Mutating a minibinder against a Roadblock/LAMTOR2 domain

The binder covers an exposed strand edge, the loop leading into it and a neighbouring helix on a Roadblock/LAMTOR2 domain-containing protein from Bursaphelenchus. All structures and binding effects here come from computation, not measurement.

Target: MRIVESLENVIKLIPEIQSILIVDRDGVPVAGAGEEGRNRPQLTAAYATALEQANRLNIGEQESWVFQYEASQLVVLHSSPFAIFIMATPNANTGLLRQLRERLQPLLKECQLTIAEAQGTA

Starting binder: QSEKRRLADRFRRILEEIFPNYEVEASAGVDPDDGTPYLEFLIFRRDDGSPRREELRIIIYLDPDALQ

In silico complex, binder last:
């Protein structure tokens, strides 16, 4: 199975998605698909600041974060040890995007296995 | 319920300090489709006379197992 190909298929099924990026617990990109340059640094910075404050207030573990802005929507799905950043158009169905957290679990398991193989083969 | 409201109000005040020219309205709820608890923040540009307009919405969906 090819991880990037699976992400590309998700974008084909949900055309409102502009990009998907999977990062590890250190924020290092693991896999991605979609349009480069759709990165919204102000939304990403807002997520990082808000996450820091959520941890300070001890609001508990978050399943996902949704940022809705006139020009775009950012959905961040938490699935330890990964996070999935989904950039989408503002008219995208937020509930459908959130469902990807469960639907992508097999893909995340493949990411984890690929990382473990790379680290074990030196 | 009232604990989630308290957390939302505390977070709202922090957001207003970060965005001093904005008003923040906070609420707490449960997603009707899957039962996931959430905090929601509507962020409006504070203006001198114009009708206020929602500029950003932040929704935080909480893991129910972690609310213990």

The 68-residue binder pairs its third strand with the target's edge and rests its first helix against the target's helix. Each candidate mutates the incumbent, the best binder so far.

Candidate 1 has methionine in place of Gln1 and threonine in place of Asp63. The predicted effect on binding is essentially nil. Position 1 makes no lasting contact. Thr63 adds a hydrogen bond to the backbone of target Glu61 and touches target Glu63, without evident benefit.

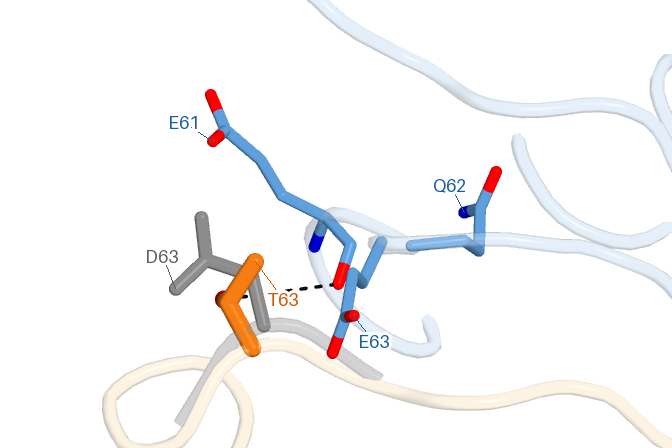
Threonine (orange) in place of Asp63 (gray), near target Glu61 and Glu63 (blue). Only one of the repeated predictions is pictured each time, with dashes for its possible hydrogen bonds; the text follows the consensus of the predictions, so the two can differ.

Candidate 2 bears serine in place of Leu7, glutamine in place of Arg10, aspartate in place of Leu56 and phenylalanine in place of Ile58. It is predicted to bind far less tightly than the incumbent. Position 56 leaves target Phe67 for Tyr69, and a charge beside these rings may be costly. Phe58 retains target Trp65 and Phe67.

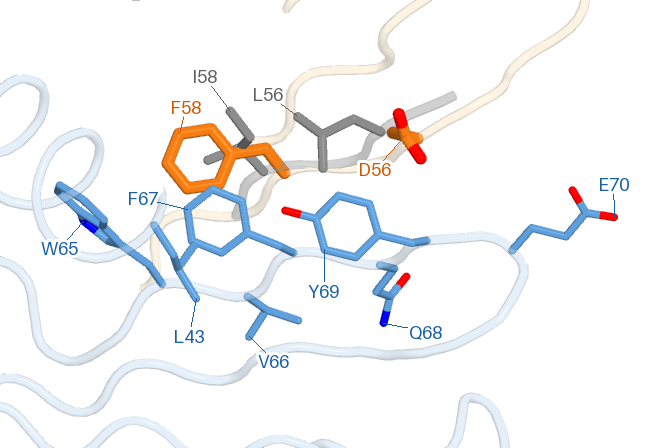
Aspartate in place of Leu56 and phenylalanine in place of Ile58, near target Trp65, Phe67 and Tyr69.

With alanine in place of Ile58 and aspartate in place of Tyr61, modelled engagement wanes sharply. Candidate 3 cannot be placed reliably, but it plausibly sacrifices Ile58's packing against target Trp65 and Phe67, and Tyr61's against target Val66.

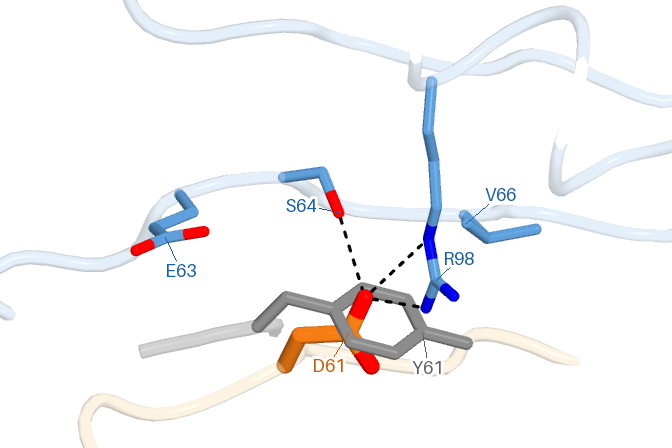
Aspartate in place of Tyr61, near target Val66 and Arg98.

Candidate 4 has lysine in place of Arg10, alanine in place of Ile14, isoleucine in place of Leu42 and threonine in place of Asp63. Predicted binding improves, and all four mutations enter the incumbent. Ala14 keeps target Gln53 but releases Leu57, while positions 10 and 42 still make little or no contact. Thr63 repeats interactions that brought no gain earlier, so the contacts leave the improvement unexplained.

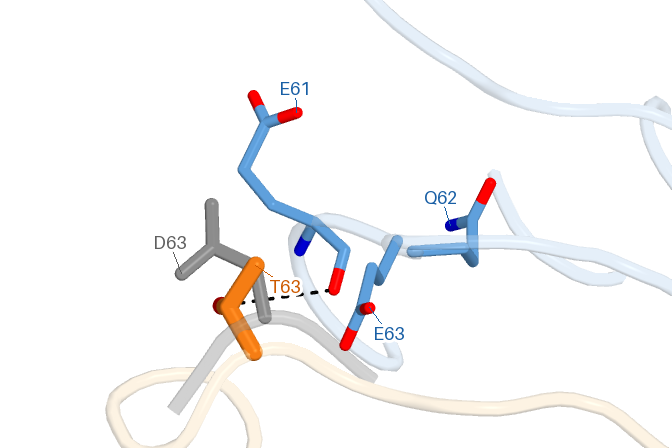
Threonine in place of Asp63, near target Glu61 and Glu63.

Candidate 5, with tryptophan in place of Lys10 and phenylalanine in place of Leu62, is expected to associate less readily. Trp10 lies against target Leu57, which binder Phe11 loses, and Phe62 keeps the leucine's partners. The added bulk may disturb neighbouring packing.

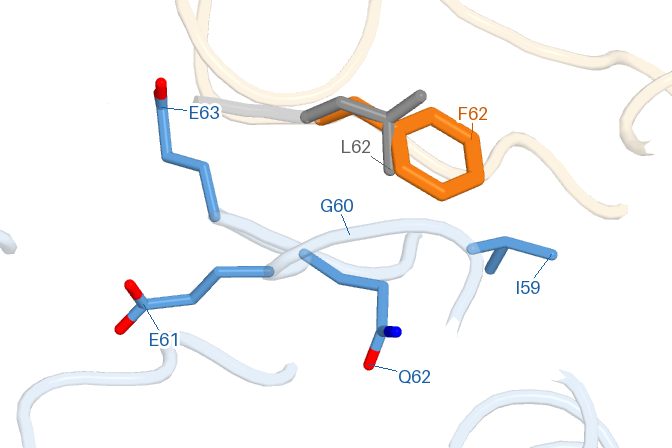
Phenylalanine in place of Leu62, near target Ile59 and Gln62.

Candidate 6 puts isoleucine in place of both Leu7 and Phe11, methionine in place of Leu39 and phenylalanine in place of Glu55, which hurts computed binding. Phe11 spans target Ala50, Gln53, Ala54, Leu57 and Trp65, whereas Ile11 reaches only Ala50. New contacts elsewhere apparently cannot replace the ring.

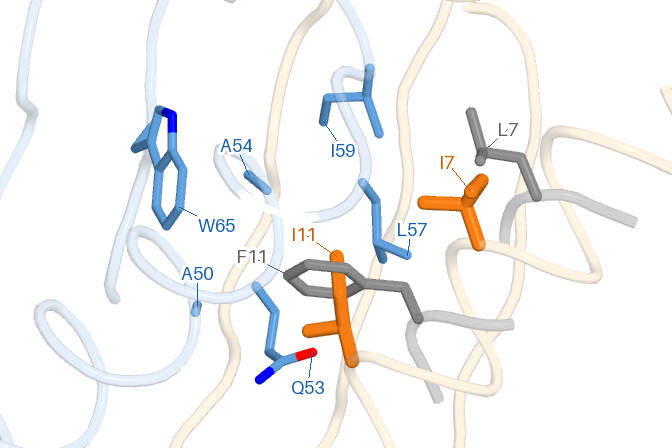
Isoleucine in place of Phe11 and Leu7, near target Ala50, Leu57 and Ile59.

Candidate 7 has lysine in place of Leu7 and aspartate in place of Glu40. The predicted effect is better binding, and it becomes the incumbent. Lys7 preserves packing against target Ile59 and adds a hydrogen bond to its backbone, while binder Lys10 now bonds to the backbone of target Leu57. Lysine's greasy stem and donor tip seem suited to this spot. Asp40 makes no stable contact, though its contribution is not isolated.

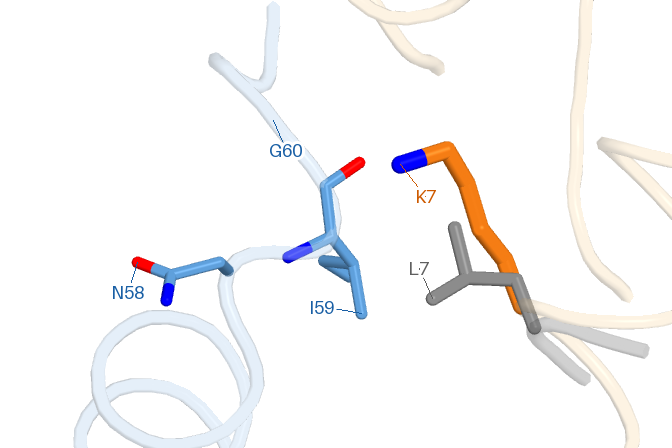
Lysine in place of Leu7, near target Asn58 and Ile59.

Bearing methionine in place of Ala14 and valine in place of Ile60, candidate 8 is modelled to engage less tightly. Met14 gains target Leu57, but Val60 loses target Ile59, and binder Ile18 leaves target Thr49. Valine may underfill its site, or methionine may shift the helix.

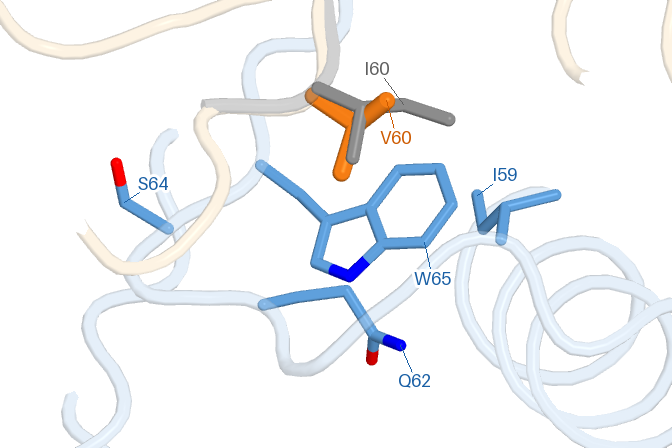
Valine in place of Ile60, near target Ile59 and Trp65.

Candidate 9 has alanine in place of Lys10, methionine in place of Phe11, histidine in place of Arg53 and valine in place of Leu62. Predicted engagement weakens. Met11 misses target Trp65, the salt bridge to target Glu70 disappears, and both lysine hydrogen bonds go. Any of these losses could matter.

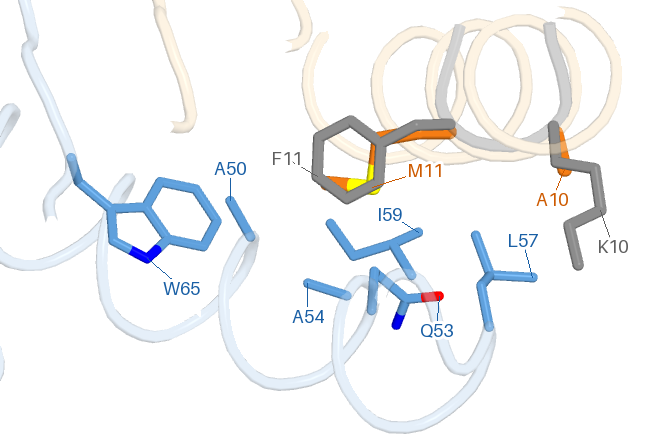
Methionine in place of Phe11 and alanine in place of Lys10, near target Leu57 and Trp65.

Candidate 10 carries arginine in place of Lys10, alanine in place of Asp34, isoleucine in place of Leu39 and glutamate in place of Ile60. Computed binding deteriorates greatly, with no dependable bound structure. Possible causes are a charge facing target Ile59 and Trp65, and removal of Asp34's salt bridge to target Arg98.

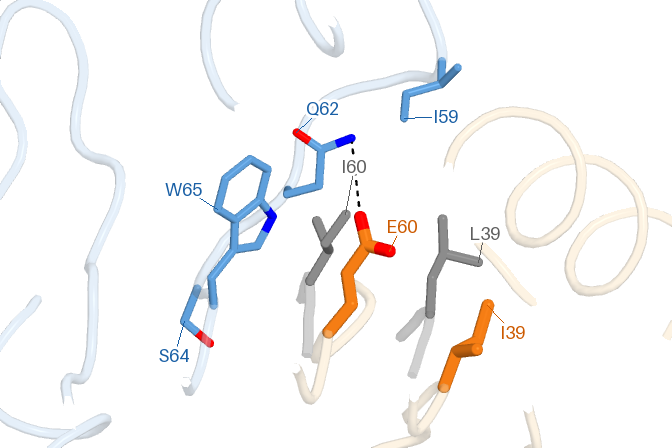
Glutamate in place of Ile60 and isoleucine in place of Leu39, near target Ile59 and Trp65.

With glutamate in place of Phe11, asparagine in place of Leu39, tyrosine in place of Leu56 and lysine in place of Ala66, candidate 11 is expected to associate far less readily. Its placement is uncertain, but a carboxylate probably suits Phe11's largely nonpolar site poorly.

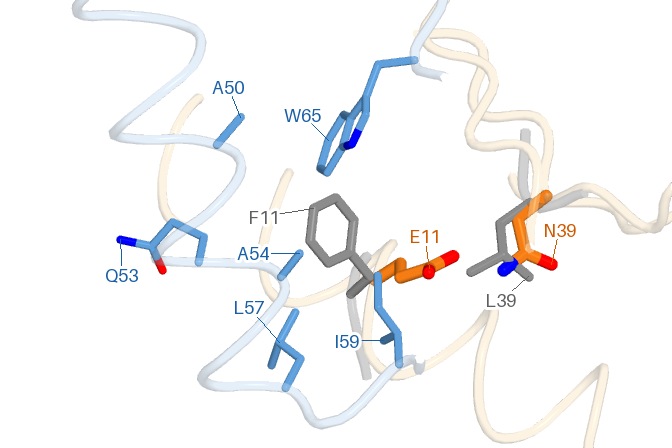
Glutamate in place of Phe11 and asparagine in place of Leu39, near target Ala50, Ile59 and Trp65.

Candidate 12 puts leucine in place of both Glu3 and Ile18, which neither helps nor hurts predicted binding. Position 3 stays off the interface, and Leu18 keeps target Thr49 though not Gln53, suggesting some tolerance here. The incumbent stands.

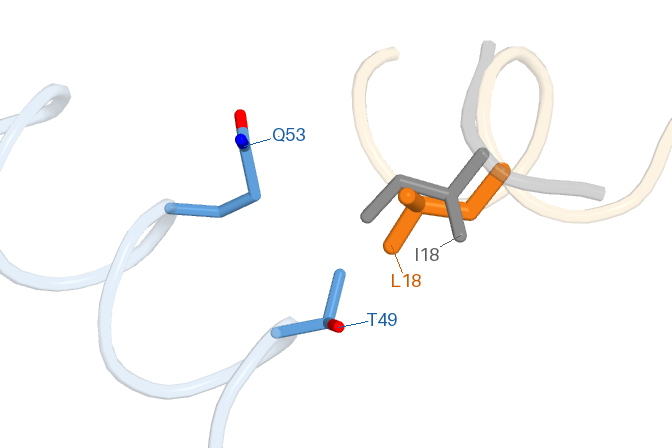
Leucine in place of Ile18, near target Thr49 and Gln53.

Candidate 13 has phenylalanine in place of Ile58 and valine in place of Tyr61. The computed effect is reduced binding. Phe58 additionally reaches target Ala50 but may crowd binder Phe11, which loses target Trp65. Val61 maintains strand pairing but loses target Val66, and binder Asp31 no longer bridges to target Arg98.

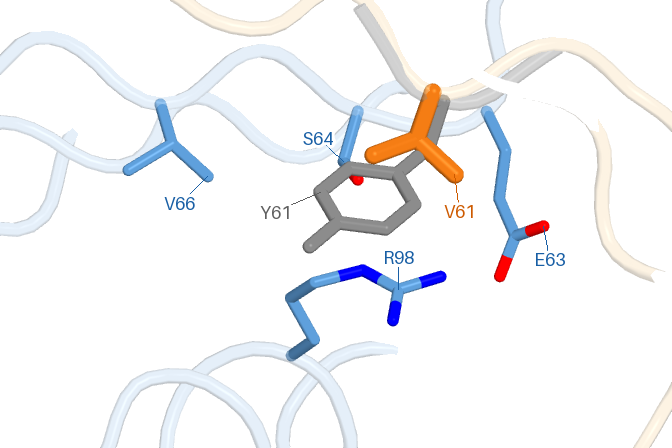
Valine in place of Tyr61, near target Val66 and Arg98.

Candidate 14, bearing asparagine in place of Lys10 and tyrosine in place of Glu17, is predicted to bind less tightly. Asn10 seems too short to keep the hydrogen bond to the backbone of target Leu57. Position 17 gives up only a glancing contact with target Arg56.

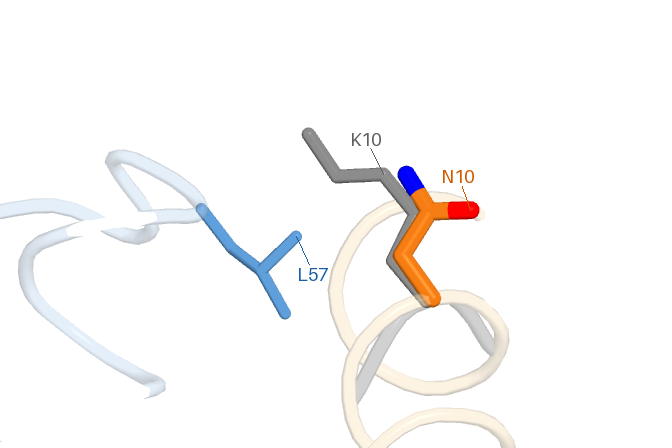
Asparagine in place of Lys10, near target Leu57.

Candidate 15 has phenylalanine in place of Lys10, glutamine in place of Asp31, glutamate in place of Ile59 and arginine in place of Leu62. Modelled engagement falls steeply, and no trustworthy complex emerges. The mutations remove a hydrogen-bond donor, a charged partner for target Arg98 and nonpolar cover for target Val66, so the cause may be shared.

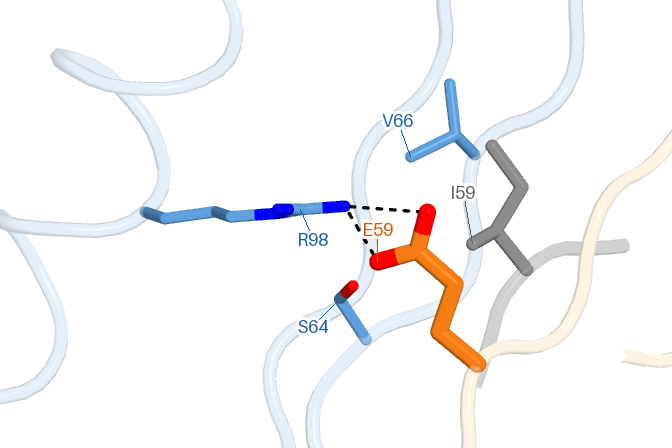
Glutamate in place of binder Ile59, near target Val66 and Arg98.

Candidate 16 carries arginine in place of Phe11, asparagine in place of Glu55, alanine in place of Leu56 and histidine in place of Tyr61. Predicted binding deteriorates severely. Arg11 finds no stable partner and both lysine hydrogen bonds vanish, suggesting that the binder helix loosens. Ala56 loses target Phe67, and His61 loses target Val66.

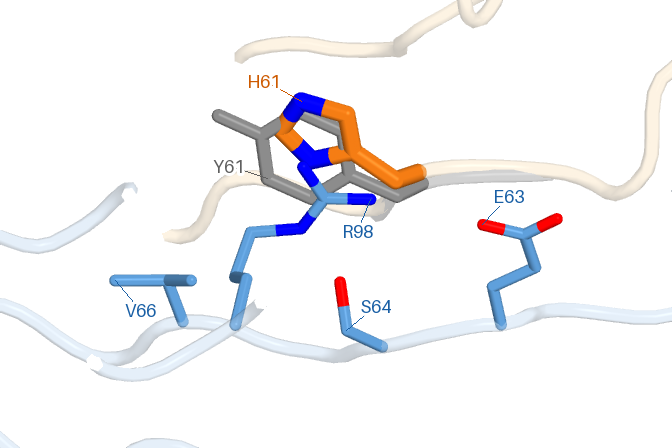
Histidine in place of Tyr61, near target Val66 and Arg98.

With aspartate in place of both Glu17 and Tyr61, candidate 17 is expected to associate much less readily. Asp17 has no lasting contact. Asp61 gains a hydrogen bond to target Ser64 and a salt bridge to target Arg98, but binder Asp31 and Asp34 lose their bridges, and packing against target Val66 goes. The three acids may compete for one arginine.

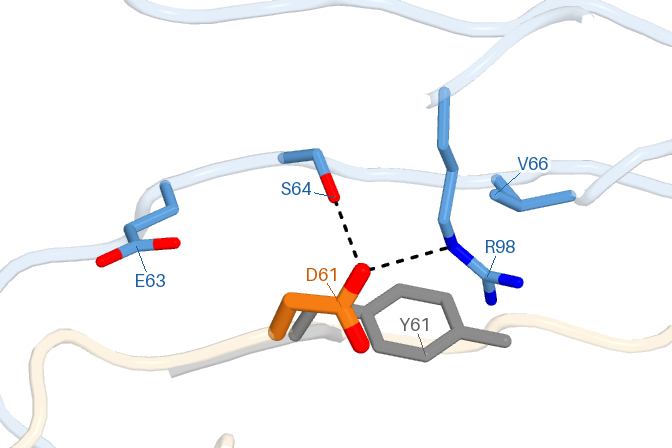
Aspartate in place of Tyr61, near target Ser64 and Arg98.

Candidate 18 puts leucine in place of Glu17 and valine in place of Tyr61, which hurts computed binding. Leu17 finds no partner, Val61 again misses target Val66, and both salt bridges to target Arg98 break. The tyrosine ring may hold that arginine in position.

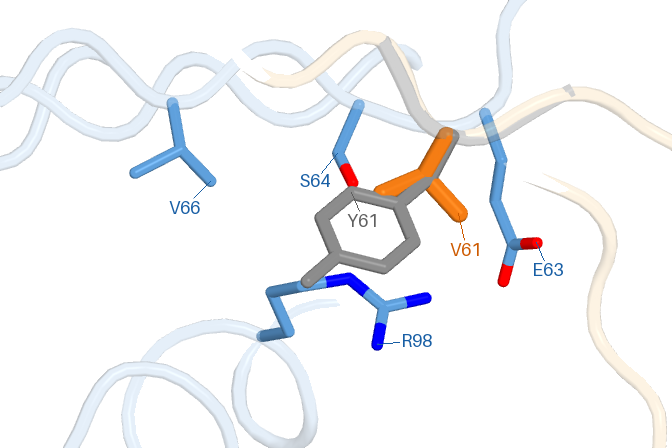
Valine in place of Tyr61, near target Val66 and Arg98.

Candidate 19 has alanine in place of Glu55 and aspartate in place of Ile60. The predicted effect is a large loss of binding, with the bound arrangement unresolved. Glu55 only grazes the target, so the likelier cause is a charge where Ile60 meets target Ile59 and Trp65.

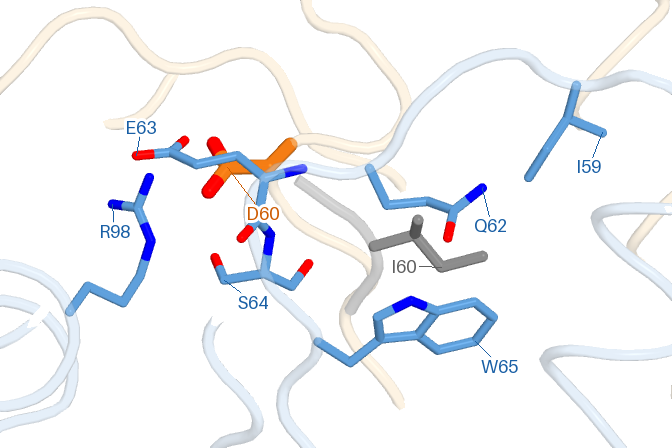
Aspartate in place of Ile60, overlaid on the incumbent's pose near target Ile59 and Trp65.

The best design is candidate 7, predicted to bind far better than the starting binder. It carries forward Lys7, Lys10, Ala14, Asp40, Ile42 and Thr63.

Final binder: QSEKRRKADKFRRALEEIFPNYEVEASAGVDPDDGTPYLDFIIFRRDDGSPRREELRIIIYLTPDALQ

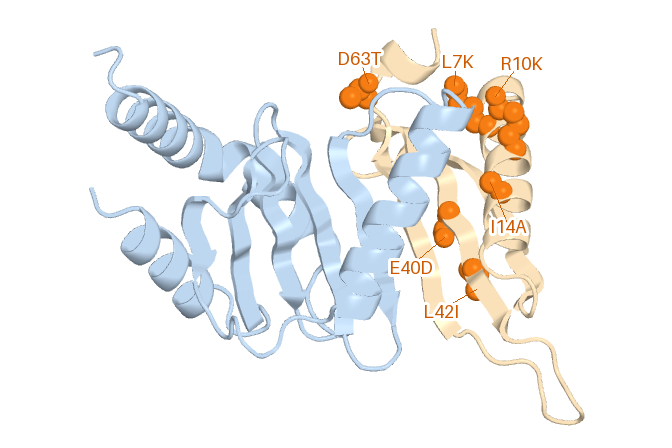
The final complex, with the target pale blue, the binder pale orange and mutated side chains as orange spheres.

The predictions favor a binder strand that pairs with the target's edge through positions 57, 59, 61 and the adjoining 63. Nonpolar Leu56, Ile58 and Ile60 cover the target's Tyr69, Phe67, Trp65 and Ile59, and aromatic Phe11 spans the target's helix and Trp65. On the strand's other face, binder Ile59 and Tyr61 cover target Val66, while Tyr61, Asp31 and Asp34 surround target Arg98. At the rim, long donors at binder positions 7 and 10 reach the target backbone, and binder Arg53 pairs with target Glu70.

Because mutations come in groups, these individual preferences remain inferences. The predictions disfavor charge at binder positions 11, 56, 59, 60 and 61, smaller side chains at 11, 60 and 61, and either alanine or phenylalanine at 58. A new contact is seldom expected to pay when it displaces this core packing.